Nanobody design against UPF0201 protein CVV28_09545

The target is UPF0201 protein CVV28_09545 from Methanobacteriales, possibly a single domain of it.

Target sequence: MECLVEISSKINLTEDPEKVKKSIHNIFPKGNIQQDADKFFLKGNKDLLNNFKKTLEKREIIAVARLIMDNSLNDNTLTFYISKQTAFVNEINFSEGNSPLGDIQIKIDSSNLEEVLNWLAPIEEFDKF

Starting nanobody, numbered sequentially along the chain: QVQLQESGGGLVQAGGSLRLSCAASRSNLLIAINNWYRQPPGMQRELVATIDQYGNTKYADSVKGRFTISRDRARNTVYLQMNSLKPEDTGVYYCNAKILIVSEQRFYDYWGQGTQVTVSS

The two are predicted to dock like this:
């Protein structure tokens, strides 16, 4: 399974950059955060997502994550957002990417996004019969 | 606030057809699953048809081959096409949706008020 992962967050003038880094590393602890202008970036492969995946399982929000991600696909790119405020306290809260101070953006590029999604947030079927 | 509204019920002779519609009051909903239930006179509510977010459908044995659930994503509307109706299909038909509220990270069930279907012999 091959994918390119980019995690990013804006650094607002009113924010402490070290707190923004902590928010990112709390959820995505691997890799080195780089800065370009007013944004932090973390780039890598699926290994960046291991802790995120485990947190979805621990919080029992896999089905929530899957529905959001399925509705966030565009060609070979998956883009979704989580709150940097709750990430600071080690919690995943999905957002719509329009928070006033910005969100943490997760962008995943793959030629087979379904395979990535099936690994990251497996489908739980609603069988009522 | 999300509200579901059924329409298309009525009186029909056995062998006839009806198409029920269920419209959601808002667009841009994250719907995991849509269901149709029915409540025959003096009986418990029973599941009739299900369609999930991927378009997979399932049906109660009593309606297989006669009923078809479908969805128009652009209109945020779910349909139940009911063909070859029988008097035993008489009842109040309810639509149901399991919808994600993103700010709460939770699924909630939403129900319509129901539409009466009466099949005369």
């Amino acid at each position: 399974m091959e994918c390119l992962v980019e995690i990013s967050s804006k650094i607002n003038l009113t924010e402490d950059p070290e707190k923004v880094k902590k928010s990112i590393h709390n959820i995505f602890p691997k890799g080195n955060i780089q800065q370009d202008a007013d944004k932090f970036f973390l780039k890598g492969n699926k290994d960046l997502l291991n802790n995120f995946k485990k947190t979805l399982e621990k919080r029992e929000i896999i089905a929530v994550a899957r529905l959001i991600m399925d509705n966030s696909l565009n060609d070979n790119t998956l883009t979704f957002y989580i709150s940097k405020q709750t990430a600071f306290v080690n919690e995943i809260n999905f957002s719509e990417g329009n928070s006033p101070l910005g969100d943490i953006q997760i962008k995943i590029d793959s030629s087979n996004l379904e395979e990535v999604l099936n690994w990251l947030a497996p489908i739980e079927e609603f069988d009522k019969f | 606030q999300v509200q579901l509204q059924e329409s298309g019920g009525g009186l029909v002779q056995a062998g006839g057809s009806l198409r029920l519609s269920c419209a959601a009051s808002r667009s841009n909903l994250l719907i995991a699953i849509n269901n149709w239930y029915r409540q025959p006179p003096g009986m418990q509510r029973e599941l009739v048809a299900t369609i999930d977010q991927y378009g997979n459908t399932k049906y109660a044995d009593s309606v297989k081959g006669r009923f078809t659930i479908s969805r128009d994503r652009a209109r945020n509307t779910v349909y139940l096409q009911m063909n070859s109706l029988k008097p035993e299909d008489t009842g109040v038909y309810y639509c149901n949706a399991k919808i994600l509220i993103v700010s709460e990270q939770r699924f909630y069930d939403y129900w319509g008020q129901g539409t009466q279907v009466t099949v005369s012999s």

All structures and effects on binding here are computed estimates, untested by experiment.

1. Does changing the binder's Y to T at position 54, Y to Q at 59 and L to S at 100 leave affinity intact? Result: No, predicted affinity drops sharply, and the mutant cannot be placed reliably. In the starting baseline, Y54 in CDR2 hydrogen-bonds to target D70, while L100 in CDR3 rests on the target's helical V64, L67 and I68. Small polar replacements plausibly leave those surfaces uncovered.

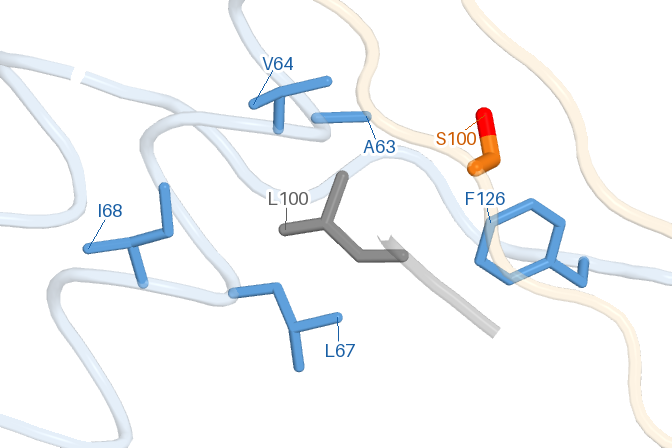
L to S at 100, overlaid on the earlier pose near target V64, L67 and I68, with the old side chain gray, the new orange and target residues blue. Dashes in these pictures mark polar contacts in a single prediction; the text follows the consensus of the predictions, so the two can differ.

2. Would Y to Q at position 54 with Y to F at 59 make a stronger or a weaker candidate? Result: Stronger, the model suggests, and this becomes the baseline. Binder Q54 stays against target I123 but hydrogen-bonds to E114 instead of D70. Either ring at 59 only grazes target F129. Neither mutation can be credited separately.

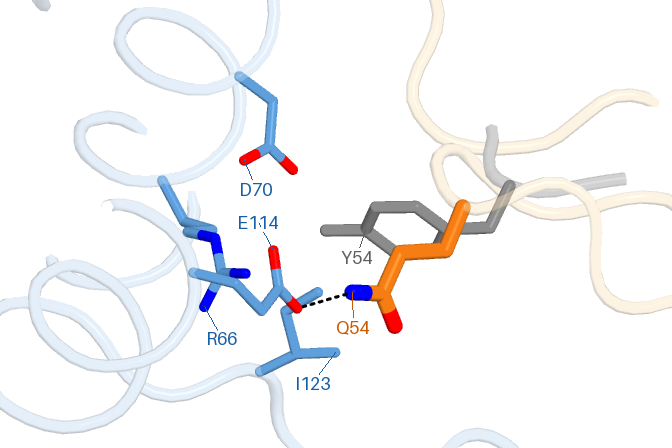
Y to Q at 54, with target D70, E114 and I123.

3. True or false: A to L at position 32 with Q to Y at 53 strengthens binding. Result: False; predicted binding gets much weaker. Binder L32 in CDR1 reaches target F126. Y53 in CDR2 keeps glutamine's contact with target L67 and hydrogen bond to D70, but leaves I123. These modest changes do not explain so large a loss.

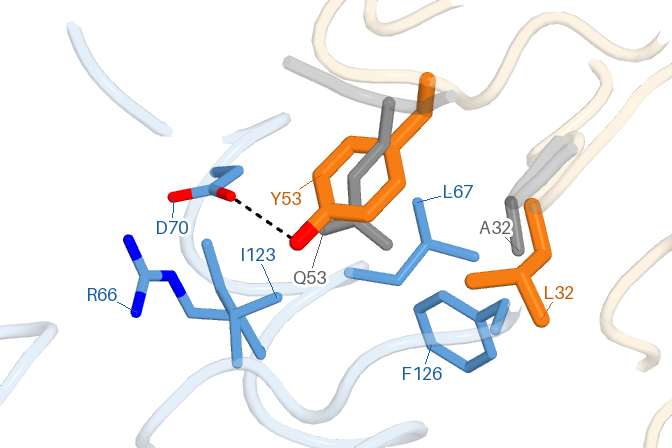
Q to Y at 53 and A to L at 32, with target L67, D70, I123 and F126.

4. Claim: the mutant with A to L at position 32 and D to S at 52 binds better than the baseline. Agree or disagree? Result: Disagree; it is predicted to be about equal, so the baseline stays. Binder residue 32 still just brushes target L67, and 52 has no lasting partner in either form.

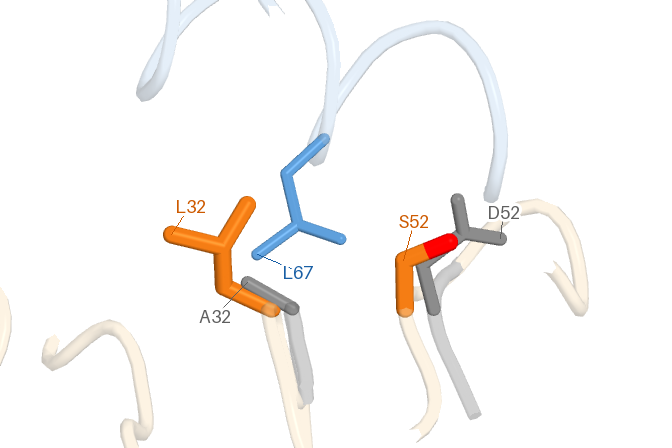
A to L at 32 and D to S at 52, with target L67.

5. What is the expected outcome of L to F at position 30, V to G at 102 and Q to M at 105? Result: Probably greatly diminished binding, with no dependable pose. In the baseline, binder L30 lies on target L67 and N71, and Q105 hydrogen-bonds to the target backbone at I92 and F94. Methionine lacks the amide for those bonds, which may be part of the cost.

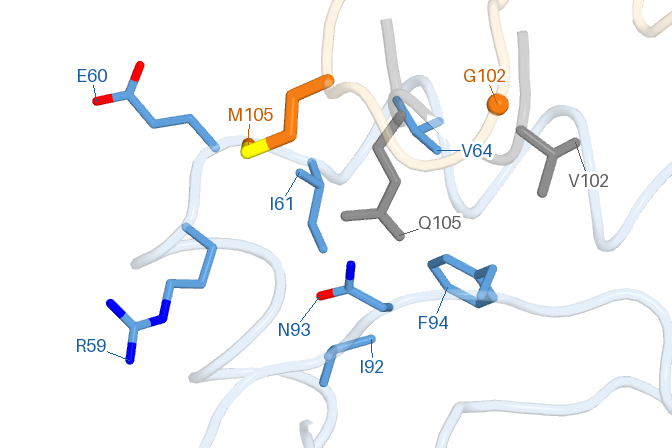
Q to M at 105 and V to G at 102, overlaid on the earlier pose near target I92, N93 and F94.

6. Does Q to Y at both positions 53 and 54 leave affinity intact? Result: Yes, predicted affinity is about the same, and the baseline stands. Binder Y53 trades its hydrogen bond to target D70 for bonding with N71, while Y54 takes up D70 and releases E114. The exchanges may roughly cancel.

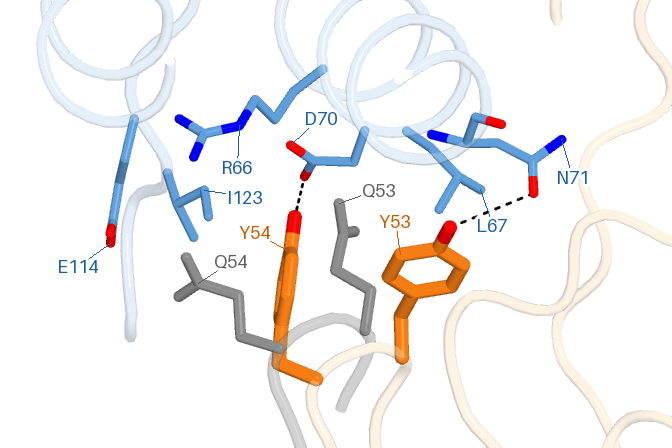
Q to Y at 53 and 54, with target D70, N71, E114 and I123.

7. Would L to Y at position 30 with Q to S at 105 make a stronger or a weaker candidate? Result: Weaker, by prediction. Binder Y30 adds contact with target I68, but S105 keeps only the backbone bond to target F94, losing I92 and N93. Serine may be too short to span this loop.

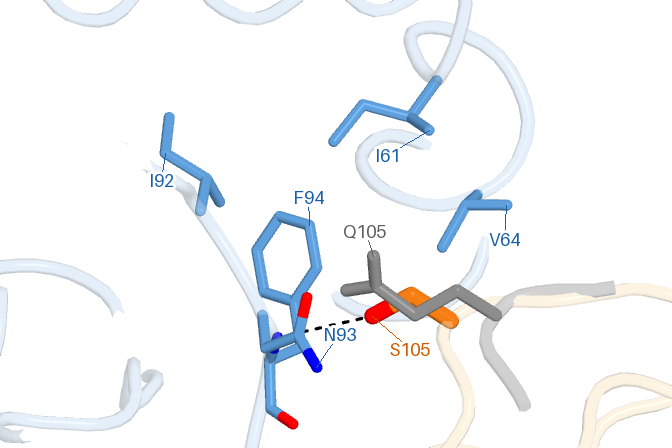
Q to S at 105, with target I92, N93 and F94.

8. True or false: D to S at position 52 with Q to Y at 53 strengthens binding. Result: True, modelled binding improves, and both mutations enter the baseline. Binder Y53 lies across target L67, D70 and N71, hydrogen-bonding to N71, while binder Q54 picks up D70. S52 has no steady partner, though removing a negative charge may suit this acidic region. Each mutation appeared earlier without a gain, so context seems to matter.

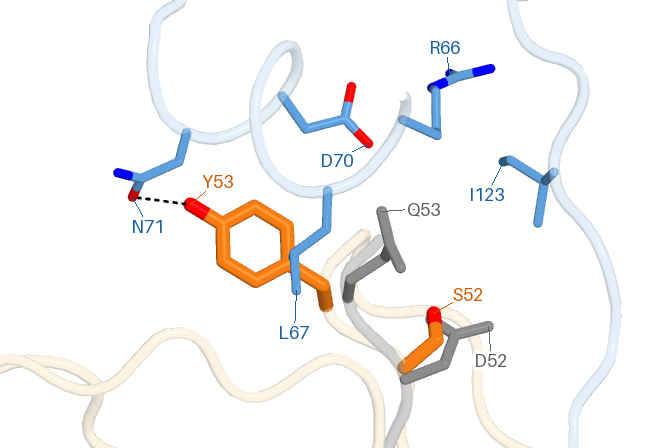
Q to Y at 53 and D to S at 52, with target L67, D70 and N71.

9. Claim: L to R at position 30, Y to D at 53 and L to Y at 100 give a better binder. Agree or disagree? Result: Disagree; predicted binding is far worse, and the pose is uncertain. All three original side chains touch target L67. Charges beside that leucine probably suit it poorly, and binder D53 could also repel target D70.

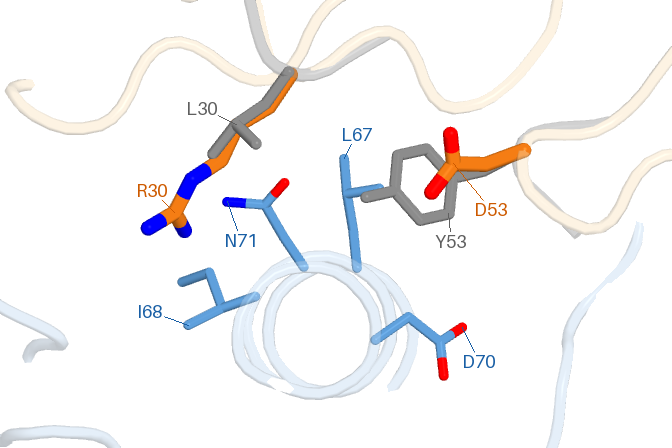
L to R at 30 and Y to D at 53, overlaid on the earlier pose near target L67, D70 and N71.

10. What is the expected outcome of L to H at position 30 with Y to T at 53? Result: Probably much weaker binding. Binder H30 gains a hydrogen bond to target N71, but T53 reaches only L67, and binder N35 and K98 both lose target D127. The new bond apparently cannot offset these losses.

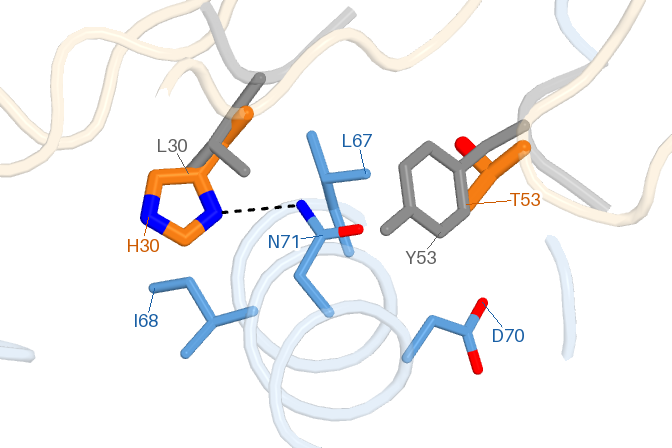
L to H at 30 and Y to T at 53, with target L67, D70 and N71.

11. Does I to L at position 31, A to V at 32 and Y to F at 53 leave affinity intact? Result: No, computed affinity falls steeply. Binder residue 31 is peripheral, and 32 moves from target F126 to L67. Without a hydroxyl, F53 loses target N71. Hydrogen bonds from binder N35 to target D127 and binder Q54 to target D70 also vanish, so lost polar contacts are a plausible cause.

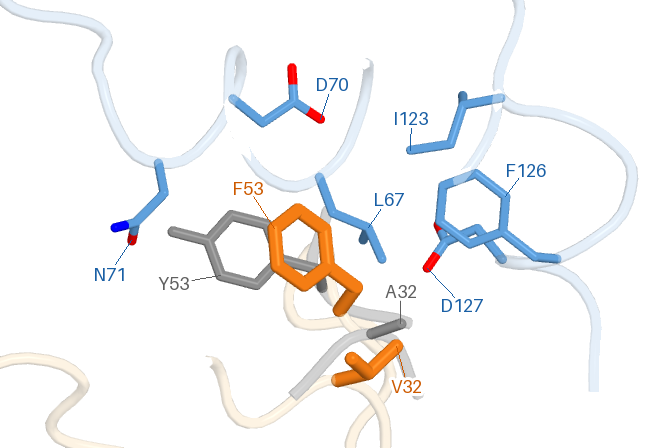
Y to F at 53 and A to V at 32, with target L67, D70, N71 and F126.

12. Would A to L at position 32, N to D at 35 and Q to Y at 54 make a stronger or a weaker candidate? Result: Stronger, as modelled, and all three join the baseline. The pose shifts. Binder L32 settles on target L67 and I123, and D35 forms a salt bridge with target K128, where N35 had bonded to D127. Binder Y54 lies against target R66, I123 and E125, hydrogen-bonding to R66 and the I123 backbone. Binder S52 now bonds to target E125, although Y53 loses target N71 and K98 loses target D127. Better matching of shape and charge may explain the gain, which belongs to the set as a whole.

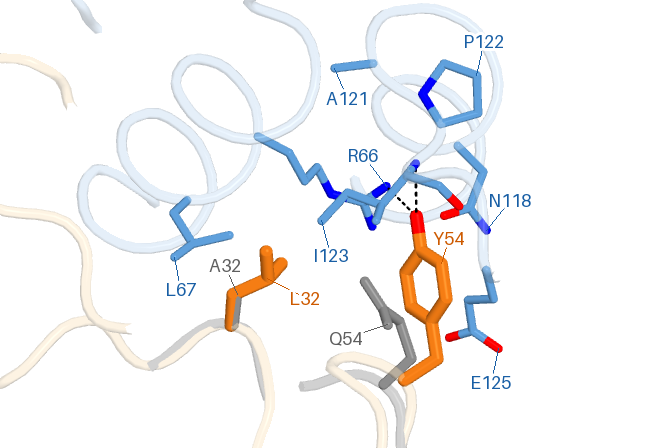
Q to Y at 54 and A to L at 32, with the old binder overlaid on the new pose near target R66, L67, I123 and E125.

13. True or false: Y to M at position 53, L to Q at 100 and F to Q at 107 strengthen binding. Result: False; predicted binding is far weaker, with no trustworthy pose. Binder L100 and F107 normally cover target V64 and L67, a hydrophobic patch that glutamines likely suit poorly. M53 also cannot reproduce tyrosine's hydrogen bond to target D70.

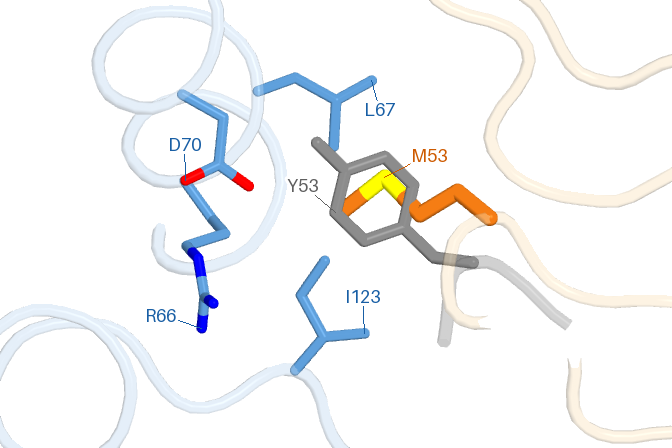
Y to M at 53, overlaid on the earlier pose near target R66, L67, D70 and I123.

14. Claim: L to I at position 30, Y to F at 53 and F to V at 59 give a better binder. Agree or disagree? Result: Disagree; it is predicted to bind worse. Binder positions 30 and 59 keep their contacts, but F53 loses the hydrogen bond to target D70 and presses on R66, against which binder Y54 no longer packs. Suspicion again falls on the missing hydroxyl.

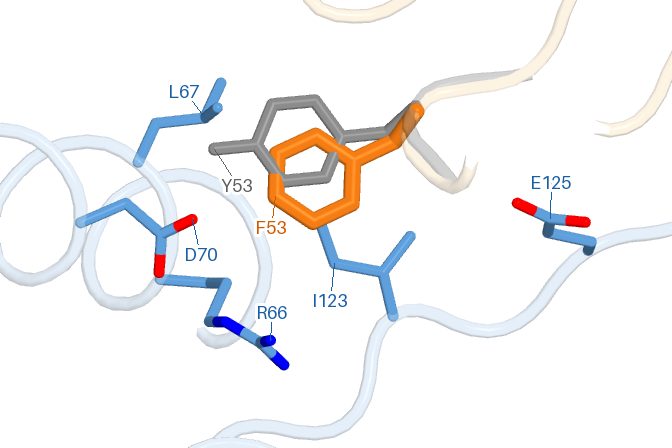
Y to F at 53, with target R66, L67, D70 and I123.

15. What is the expected outcome of I to G at position 31 with Y to E at 54? Result: Probably a large loss of binding. Binder E54 retains only target I123, giving up tyrosine's hydrogen bonds and bringing negative charge toward target E125. Binder L32 also loses target I123. G31 makes no steady contact but may loosen CDR1.

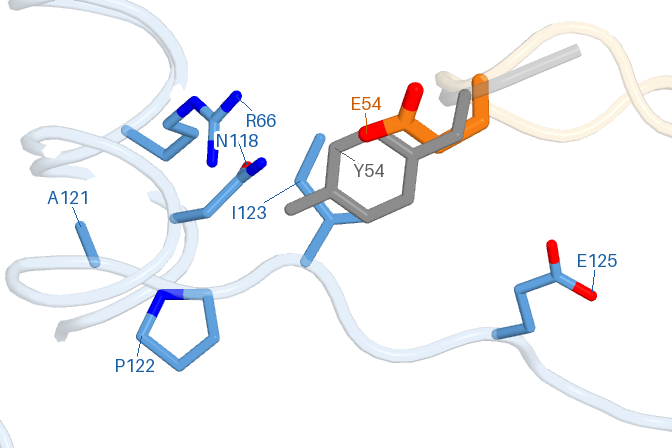
Y to E at 54, with target R66, I123 and E125.

16. Does V to I at position 102 with Q to G at 105 leave affinity intact? Result: No, predicted affinity drops. Binder I102 gains contact with target F94 and E96, but G105 forfeits the hydrogen bonds to target N93 and the F94 backbone. Binder L32 also leaves target L67 and I123. The added packing appears insufficient to compensate.

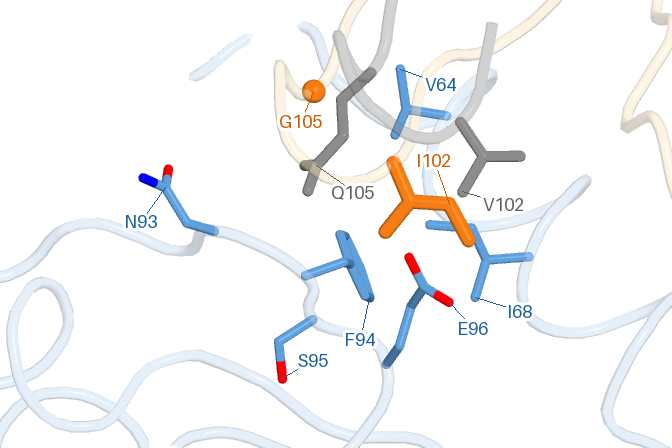
Q to G at 105 and V to I at 102, with target N93, F94 and E96.

17. Would I to V at position 33 with Q to N at 105 make a stronger or a weaker candidate? Result: Much weaker, the model suggests. Binder V33 still touches target K128, but N105 abandons target N93 and F94 for V64 and the E60 backbone. The amide survives, so its shorter reach may be the problem.

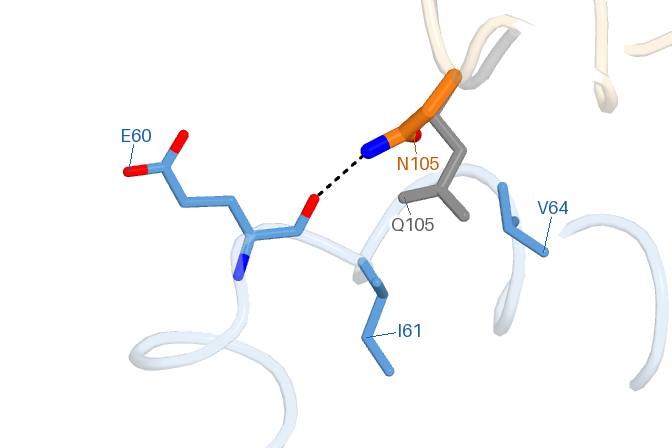
Q to N at 105, with the old binder overlaid on the new pose near target E60, I61 and V64.

The best design is mutant 12, with a confidently modelled interface and far better predicted binding than the start. It carries A to L at 32, N to D at 35, D to S at 52, Q to Y at 53 and Y to F at 59, while position 54 has returned to Y.

Final sequence: QVQLQESGGGLVQAGGSLRLSCAASRSNLLILINDWYRQPPGMQRELVATISYYGNTKFADSVKGRFTISRDRARNTVYLQMNSLKPEDTGVYYCNAKILIVSEQRFYDYWGQGTQVTVSS

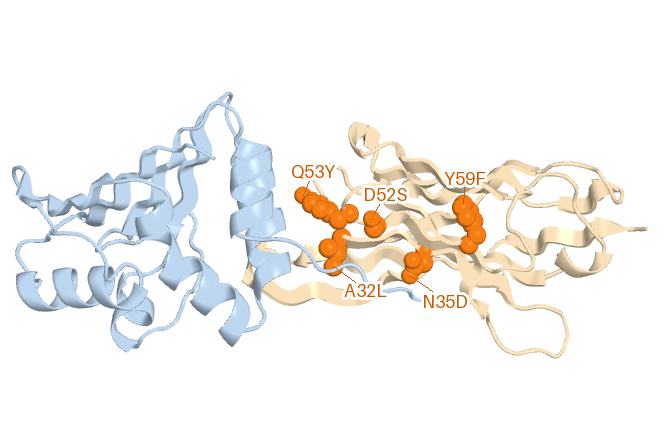
The final complex, with the target pale blue, the binder pale orange and side chains that differ from the start as orange spheres.

What does this target want? Since mutations always came in groups, each preference is an inference. The predictions favor hydrophobic cover for the target's helical patch around V64 and L67, supplied by binder L30, L32, L100 and F107. Beside it, they favor tyrosines at binder 53 and 54, whose rings pack while the residues hydrogen-bond to target D70, R66 and the I123 backbone. Glutamine also serves at 54 before the pose shifts.

Along the target's C-terminal loop, the favored design pairs binder S52 and N56 with target E125, binder K58 with target D127, and binder D35 with target K128. At binder 105, the predictions favor glutamine's long amide, which reaches target N93 and the F94 backbone. They disfavor small or charged residues at binder 53 and 54, removing the hydroxyl at 53, polar replacements at 30, 100 and 107, and shortening Q105 or taking away its amide.